# Editing a nanobody against an NlpC/P60 family protein

An arginine sits on a strand of the target, an NlpC/P60 family protein from Solirubrobacterales, offering a positive charge and backbone hydrogen bonds. More basic residues, tyrosines and a hydrophobic loop complete the site. Every structure and outcome described here is computed rather than measured.

Target sequence: MRTTNGVRAKRYKGTTVDGRTAYFARVPLAAPAQVQNAVIAANKIVGKPYKWGGGHARVEDSGYDCSGTVSYALIGAQLLDAPLSSYEFDDAWKTGEAGTGQWMTVYGNDSHAFAIIAGLRLDTSAAYDKGGLKGPQWRPNNRKDADDFVATHPAGL

Starting nanobody: QVQLQESGGGLVQAGGSLRLSCAASGSISSLYSLDWDRQAPGKQRELVATISRSGRTYYADSVKGRFTISRDNAKNTVYLQMNSLKPEDTAVYYCNAMKDISDYDLEPYWGQGTQVTVSS

Here is the predicted structure of the unmutated complex.
């Protein structure tokens, strides 16, 4: 993340409306509105359980899978009209342009998807996130296996 | 540990002004951000205004143009100047500090709140 004089999105512990502990994110005030809206949307689902197929048949769901989580944030940002699968996210036509973005990058492959939004990771996998729980969560941007994914980004982000 | 104490609340007639203060127990110059939130009876707590470390500000649409957040790093105090007050501004106002504790993590600190009541 290289925005707003080195300030990036950061996470803080909080309590969901149904009483679970989760990490929520705060995004830099200079971030584009679409990025802020993606964070606002993701904050609504952090702490929900991982659910295979979650977030696909219905956008508002009781749990989310990897691609359902990324889709939820993008739909809330008005960058996506309907949920995508993980391997649909590796298609630059679906998510804009190839490569990493300034503000947002979506990583997809045949089996998993996650996003980096303003330098903070949105991911259902606790891979490389010591002590983290499975399910939608804000996590450190520290995956060492990003080369196993195709990176794309929304145009202009 | 950051301790926050709000002051300046009270009863004011519609159209009036109040200035809220939030005194911090330590330096505010390095905090990630400082917020004012409010909560009216029977409603969810809402963000009113934010000021970042760099001095950038953000306001909820409902208060934009009427409220101004500012801070005095030398006095370790953040302010909310509230002008053109309306009865719908009636709420408990909370100061919130986001302390930068690592590359990825913040720790939130909250004050106890100060009541603002705007009579019609």
């Amino acid at each position: 993340m290289r925005t707003t004089n080195g300030v990036r999105a950061k996470r803080y512990k909080g309590t969901t409306v149904d009483g679970r502990t989760a990490y929520f994110a705060r995004v830099p005030l200079a971030a584009p509105a679409q990025v802020q809206n993606a964070v606002i949307a993701a904050n609504k689902i952090v702490g929900k359980p991982y659910k295979w197929g979650g977030g696909h048949a219905r956008v508002e769901d009781s749990g989310y899978d990897c691609s359902g989580t990324v889709s939820y944030a993008l739909i809330g940002a008005q960058l996506l009209d309907a949920p995508l699968s993980s391997y649909e996210f590796d298609d630059a036509w679906k998510t804009g342009e190839a490569g990493t973005g300034q503000w947002m990058t979506v990583y997809g492959n045949d089996s998993h998807a996650f996003a980096i939004i303003a330098g903070l990771r949105l991911d259902t996998s606790a891979a490389y996130d010591k002590g983290g729980l499975k399910g939608p969560q804000w996590r450190p941007n520290n995956r060492k296996d990003a080369d196993d994914f195709v990176a794309t980004h929304p145009a202009g982000l | 540990q950051v301790q926050l104490q709000e002051s300046g609340g009270g009863l004011v007639q519609a159209g009036g002004s109040l200035r809220l203060s939030c005194a911090a127990s330590g330096s505010i110059s390095s905090l990630y951000s400082l917020d004012w939130d409010r909560q009216a009876p029977g409603k969810q707590r809402e963000l009113v205004a934010t000021i970042s470390r760099s001095g950038r500000t953000y306001y909820a649409d409902s208060v934009k143009g009427r409220f101004t957040i500012s801070r005095d790093n030398a006095k370790n105090t953040v302010y909310l100047q509230m002008n053109s007050l309306k009865p719908e501004d009636t709420a408990v106002y909370y100061c919130n500090a986001m302390k930068d504790i690592s590359d990825y993590d913040l720790e939130p600190y909250w004050g106890q709140g100060t009541q603002v009541t705007v009579s019609s």

Numbering runs sequentially along each chain and follows no antibody scheme. Initially, the binder's third binding loop, CDR3, lies along that arginine, target Arg11, and its neighbors. CDR1 reaches target Arg8, Lys10 and Arg26, while CDR2 rests on target Leu29 and Ala30. All edits are to the binder, each variant being built on the best design so far.

## Serine in place of Tyr32, glutamate in place of Asp100

What comes of a smaller CDR1 residue and a longer CDR3 acid? The variant is a poorer predicted binder than the start and is dropped. Tyr32 lies against target Lys10 and hydrogen-bonds to the backbone of target Arg8, whereas serine makes no lasting contact. Glutamate preserves the salt bridge to Lys10, so the missing ring is the likelier cause, though the edits are not separated.

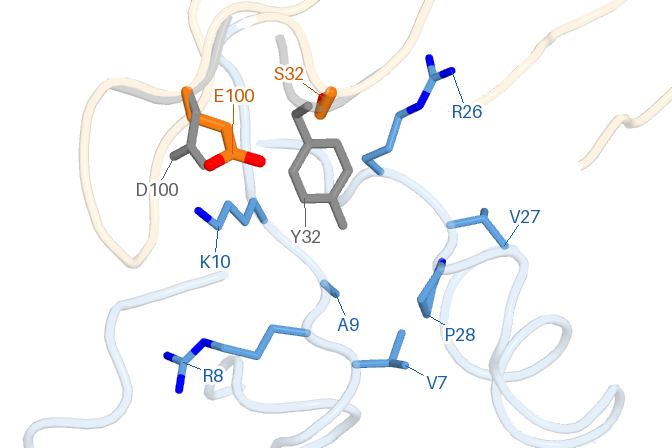
Ser32 and Glu100 near target Arg8, Lys10 and Arg26, with old side chains gray, new ones orange and target residues blue. Here and below, any dashes link polar atoms that lie close in one sampled model; the text goes by what most predictions agree on, which may be fewer bonds.

## Tryptophan in place of Tyr32

How does a larger ring fare here? It is predicted to be harmless but no improvement, so tyrosine stays. Tryptophan gives up the hydrogen bond to target Arg8, still covers target Lys10, and reaches target Arg26, Val27 and Pro28. The wider contact may offset the lost bond, or that bond may matter little.

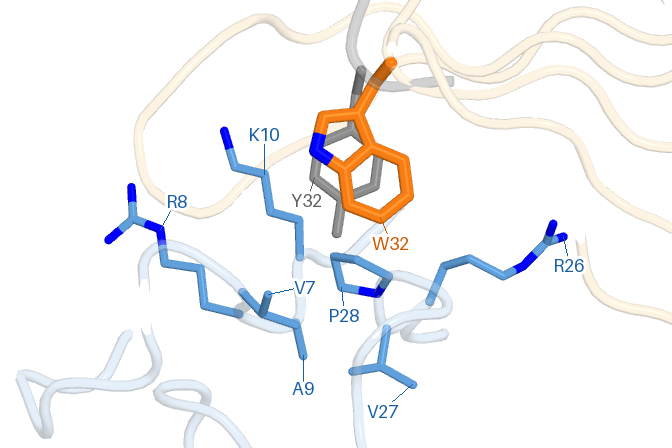
Trp32 with target Arg8, Lys10, Arg26, Val27 and Pro28.

## Isoleucine in place of Asp35, glutamine in place of Met98, tryptophan in place of Asp105

What if two acids turn hydrophobic and a methionine turns polar? The combination is computed to be strongly unfavorable and is discarded. Asp35 in CDR1 and Asp105 in CDR3 form salt bridges with target Arg26 and Arg11 respectively, and Met98 touches target Tyr12. The variant cannot be placed reliably on the target, so lost charge pairing is only a plausible explanation.

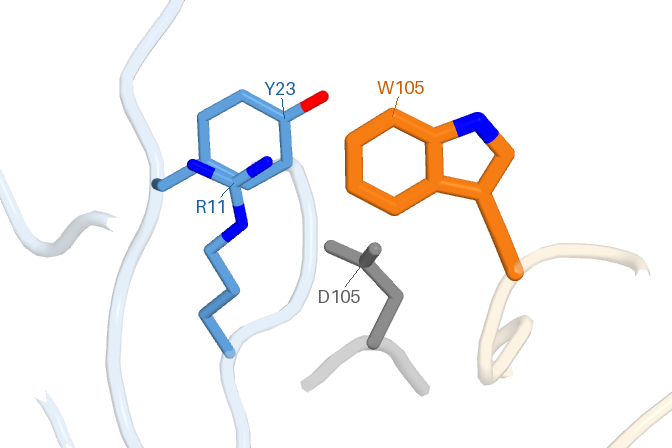
Trp105 near target Arg11 and Tyr23, with the variant laid onto the earlier design's pose.

## Serine in place of Tyr104

Does this CDR3 ring matter? The variant is about level by the score and is not adopted. Tyrosine touches target Arg8, Leu120, Pro140 and Asn141, also hydrogen-bonding to the backbone of the last. Serine retains only the Pro140 contact and the backbone-to-backbone hydrogen bond with target Arg11, suggesting that the ring adds little overall.

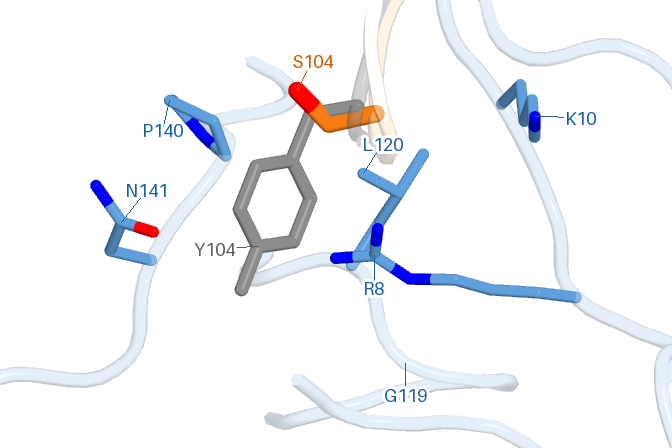
Ser104 with target Arg8, Leu120, Pro140 and Asn141.

## Glycine in place of Asp103

What happens when the adjacent side chain is removed? The edit is predicted to be helpful and is carried forward. Either residue hydrogen-bonds to target Arg8 through its own backbone, and glycine's flexibility may let CDR3 settle more comfortably. Elsewhere, binder Leu47 replaces Thr50 against target Leu29, binder Tyr58 reaches target Ala30, and binder Tyr32 loses its bond to Arg8.

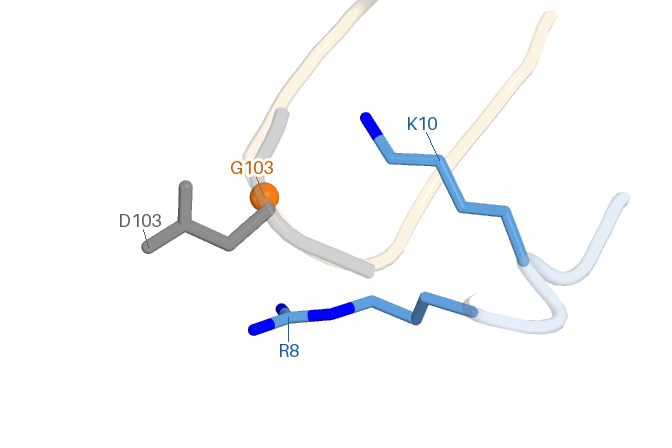
Gly103 with target Arg8 and Lys10.

## Leucine in place of Tyr58, glutamate in place of Asp100

How does an aliphatic CDR2 residue combine with the longer acid? The pair gives a better predicted binder, and both edits are kept. Like tyrosine, leucine sits against target Leu29 and Ala30, a nonpolar surface suited to it. Glutamate maintains the salt bridge to target Lys10, which gains a hydrogen bond from the backbone of binder Gly103. That bond may contribute, but neither edit can be credited alone.

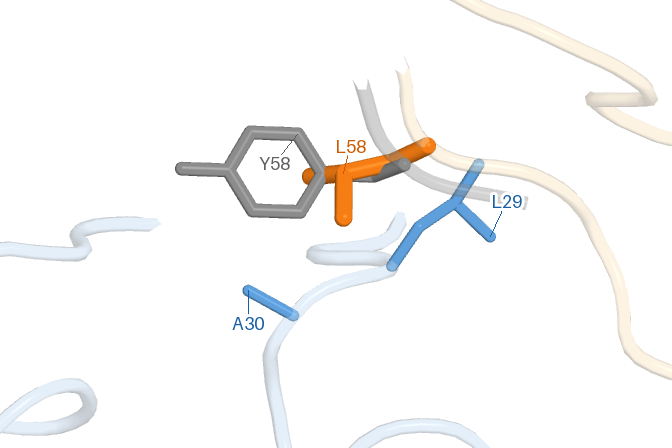
Leu58 with target Leu29 and Ala30.

## Lysine in place of Tyr32

What does a positive charge do in CDR1? It is predicted to be very harmful, and tyrosine remains. A ring resting on target Lys10 gives way to a like charge beside it, and binder Gly103 loses its hydrogen bond to that lysine. Repulsion is the probable reason.

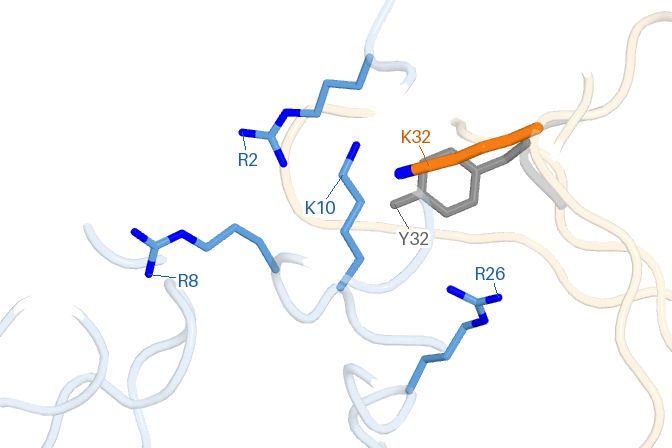
Lys32 with target Arg2, Arg8, Lys10 and Arg26.

## Tryptophan in place of Asp105, alanine in place of Pro108

How does CDR3 respond to one larger and one smaller residue? The variant is far inferior by the score and is set aside. Tryptophan lies against target Arg11 and Tyr23 but cannot reproduce aspartate's salt bridge to Arg11. Alanine only grazes target Tyr12, where proline sits snugly. Binder Asp35 also loses its salt bridge to target Arg26, so several losses may share the blame.

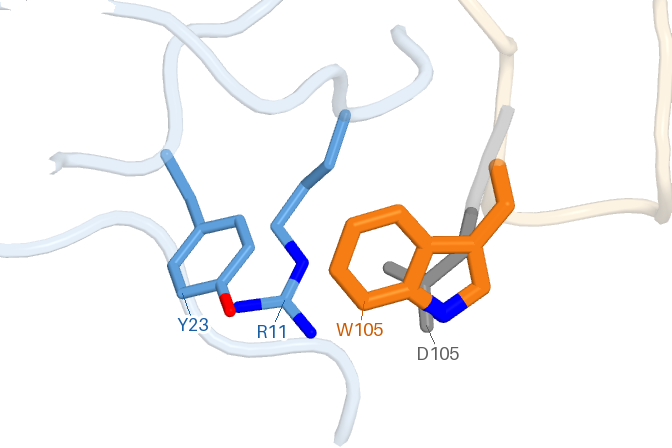
Trp105 with target Arg11 and Tyr23.

## Lysine in place of Ile101

What about a basic residue within CDR3? It is computed to be unfavorable, so isoleucine stays. Neither residue touches the target consistently, and direct contacts do not explain the result. Other contacts rearrange, with both gains and losses. Added positive charge may simply be unwelcome near such a basic site.

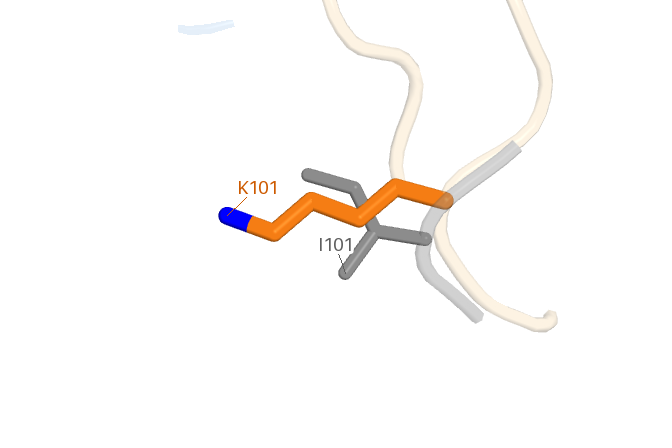
Lys101, with no target residue close enough to be drawn.

## Tyrosine in place of Asp105, valine in place of Pro108

Do different replacements at these positions change the answer? This too is a much poorer predicted binder than the best design so far, and it is dropped. Valine preserves contact with target Tyr12, while tyrosine touches target Arg11 and Tyr23 without a salt bridge, and the binder shifts. The missing charge pair is again a suspect, as is the loss of proline's rigidity.

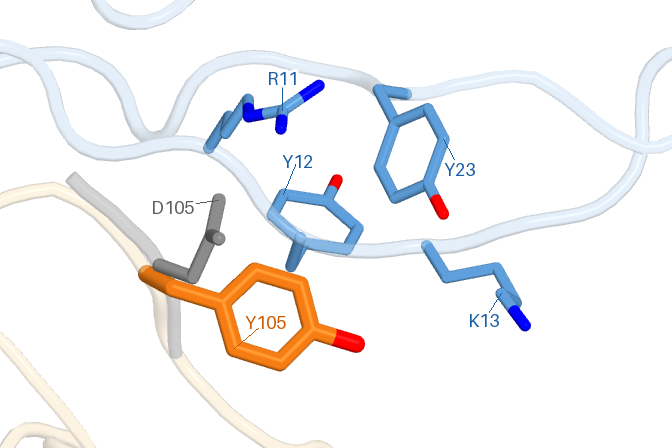
Tyr105 with target Arg11, Tyr12, Lys13 and Tyr23.

## Glutamine in place of Leu106

What follows when this CDR3 leucine becomes polar? The edit is predicted to be severely harmful and is rejected. Leucine presses against target Lys10 and pairs its backbone with that of target Arg11. Glutamine holds neither contact, and the nanobody adopts a different pose. A hydrophobic side chain against the lysine's carbon stem probably helps keep the backbones aligned.

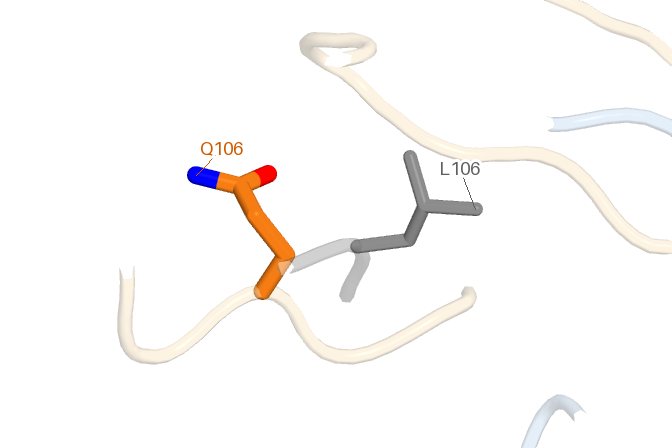
Gln106, with the old binder laid onto the new pose and no target residue close enough to be drawn.

## Phenylalanine in place of Tyr32, threonine in place of Ser33

How much do two conservative CDR1 edits matter? Together they are computed to be highly unfavorable, and neither is kept. Phenylalanine still covers target Lys10, but threonine merely touches target Arg26, to which serine hydrogen-bonds. Binder Gln44, Leu47 and Leu58 also lose contacts. The missing bond is a reasonable explanation, although removing tyrosine's hydroxyl could contribute.

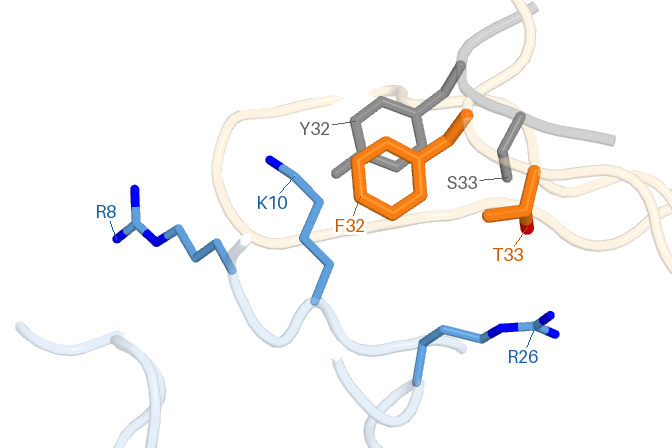
Phe32 and Thr33 with target Arg8, Lys10 and Arg26.

## Asparagine in place of Pro108

What if the proline alone changes? The result is a far poorer predicted binder, so proline stays. Asparagine scarcely reaches target Tyr12, and the binder loses contacts with target Leu29, Ala30 and Lys44. Proline likely supplies both a nonpolar face for the tyrosine ring and a restraint on the shape of CDR3.

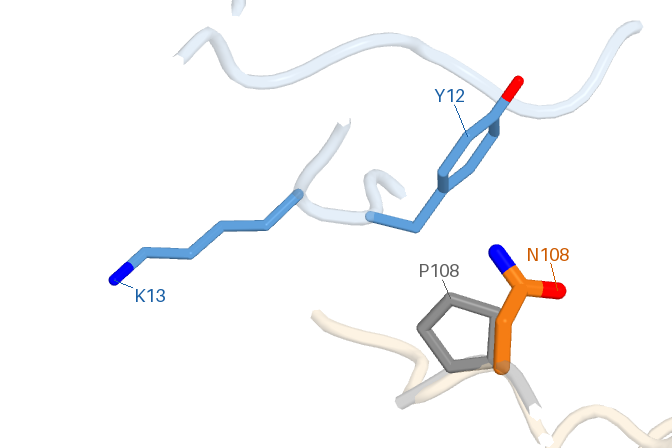
Asn108 with target Tyr12 and Lys13.

## Methionine in place of Leu58

How does a more flexible CDR2 side chain compare? It is computed to be neutral, and leucine is retained. Methionine meets the same target residues, Leu29 and Ala30, which suggests that this patch is undemanding about shape.

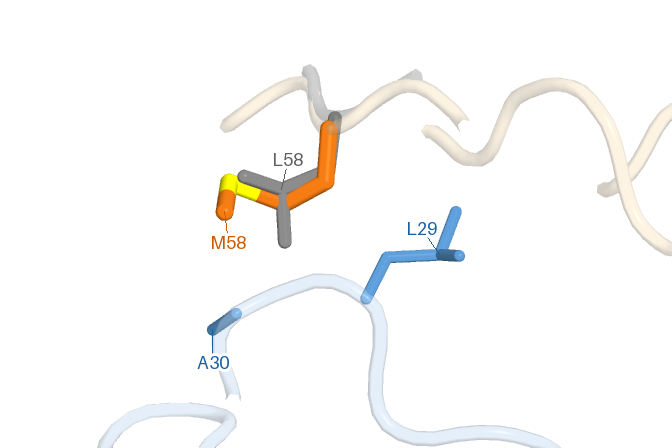
Met58 with target Leu29 and Ala30.

## Alanine in place of Thr50, tyrosines in place of Asp105 and Leu106

What comes of trimming CDR2 while adding rings to CDR3? By the score the variant is greatly inferior, and it is discarded. Alanine loses threonine's hydrogen bond to target Arg26. Tyr105 trades the salt bridge with target Arg11 for contact with target Tyr12 and Tyr23, while Tyr106 keeps leucine's contacts. The pose shifts, and binder Ser33 and Glu100 lose their polar links too. These polar losses may together explain the decline.

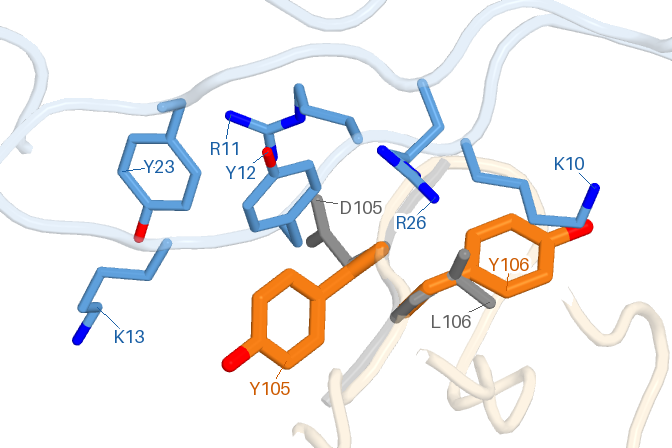
Tyr105 and Tyr106 with target Lys10, Arg11, Tyr12 and Tyr23.

## Serine in place of Arg56, aspartates in place of Leu58 and Tyr104

What happens when the binder becomes more negative? The variant is superior by the score, and all three edits are carried forward. Asp104 gives up tyrosine's contacts with target Asn141 but gains a salt bridge to target Arg8, while still touching target Leu120 and Pro140 and pairing with the backbone of target Arg11. Asp58 meets target Leu29 and Ala30 as leucine does, and neither residue at binder position 56 has a stable contact. The new bridge and the overall charge are both plausible causes, and no edit is isolated.

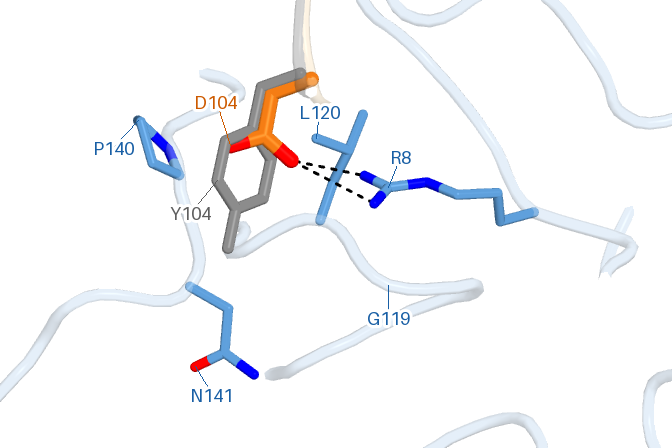
Asp104 with target Arg8, Leu120, Pro140 and Asn141.

## Glutamate in place of Tyr59

What does another acid in CDR2 do? It is predicted to be harmless, with no gain, so tyrosine stays. Both residues only brush target Leu29, suggesting that extra charge without a partner adds little here.

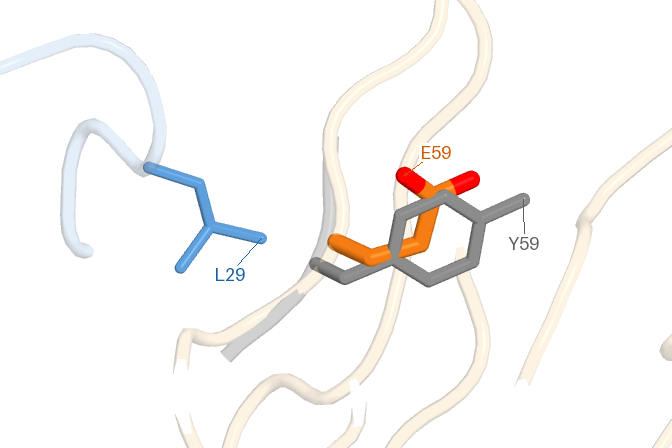
Glu59 with target Leu29.

## The resulting design

The best design overall carries Ser56, Asp58, Glu100, Gly103 and Asp104. It is a far better predicted binder than the start, with a confidently modelled interface.

Final sequence: QVQLQESGGGLVQAGGSLRLSCAASGSISSLYSLDWDRQAPGKQRELVATISRSGSTDYADSVKGRFTISRDNAKNTVYLQMNSLKPEDTAVYYCNAMKEISGDDLEPYWGQGTQVTVSS

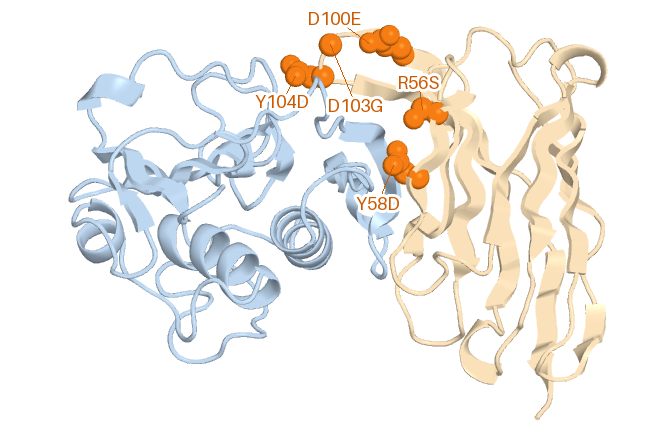
The final complex, with the target pale blue, the binder pale orange and side chains that differ from the start as orange spheres.

## What this target wants from a binder

The predictions favor acids facing the target's basic residues: binder Asp35 with target Arg26, Glu100 with target Lys10, Asp104 with target Arg8, and Asp105 with target Arg11. Every variant lacking Asp105 fares much worse, although each includes other edits. Small hydroxyl residues, binder Ser33 and Thr50, add hydrogen bonds to target Arg26.

They also favor a CDR3 whose backbone pairs with target Arg11, with glycine at 103, a hydrophobic leucine at 106 against target Lys10, and proline at 108 against target Tyr12. Binder position 32 appears to prefer an aromatic ring, while positions 58, 59 and 104 accept varied side chains.

The predictions argue against lysine at binder position 32 or 101, polar amides at 106 or 108, and trading salt bridges for hydrophobic bulk.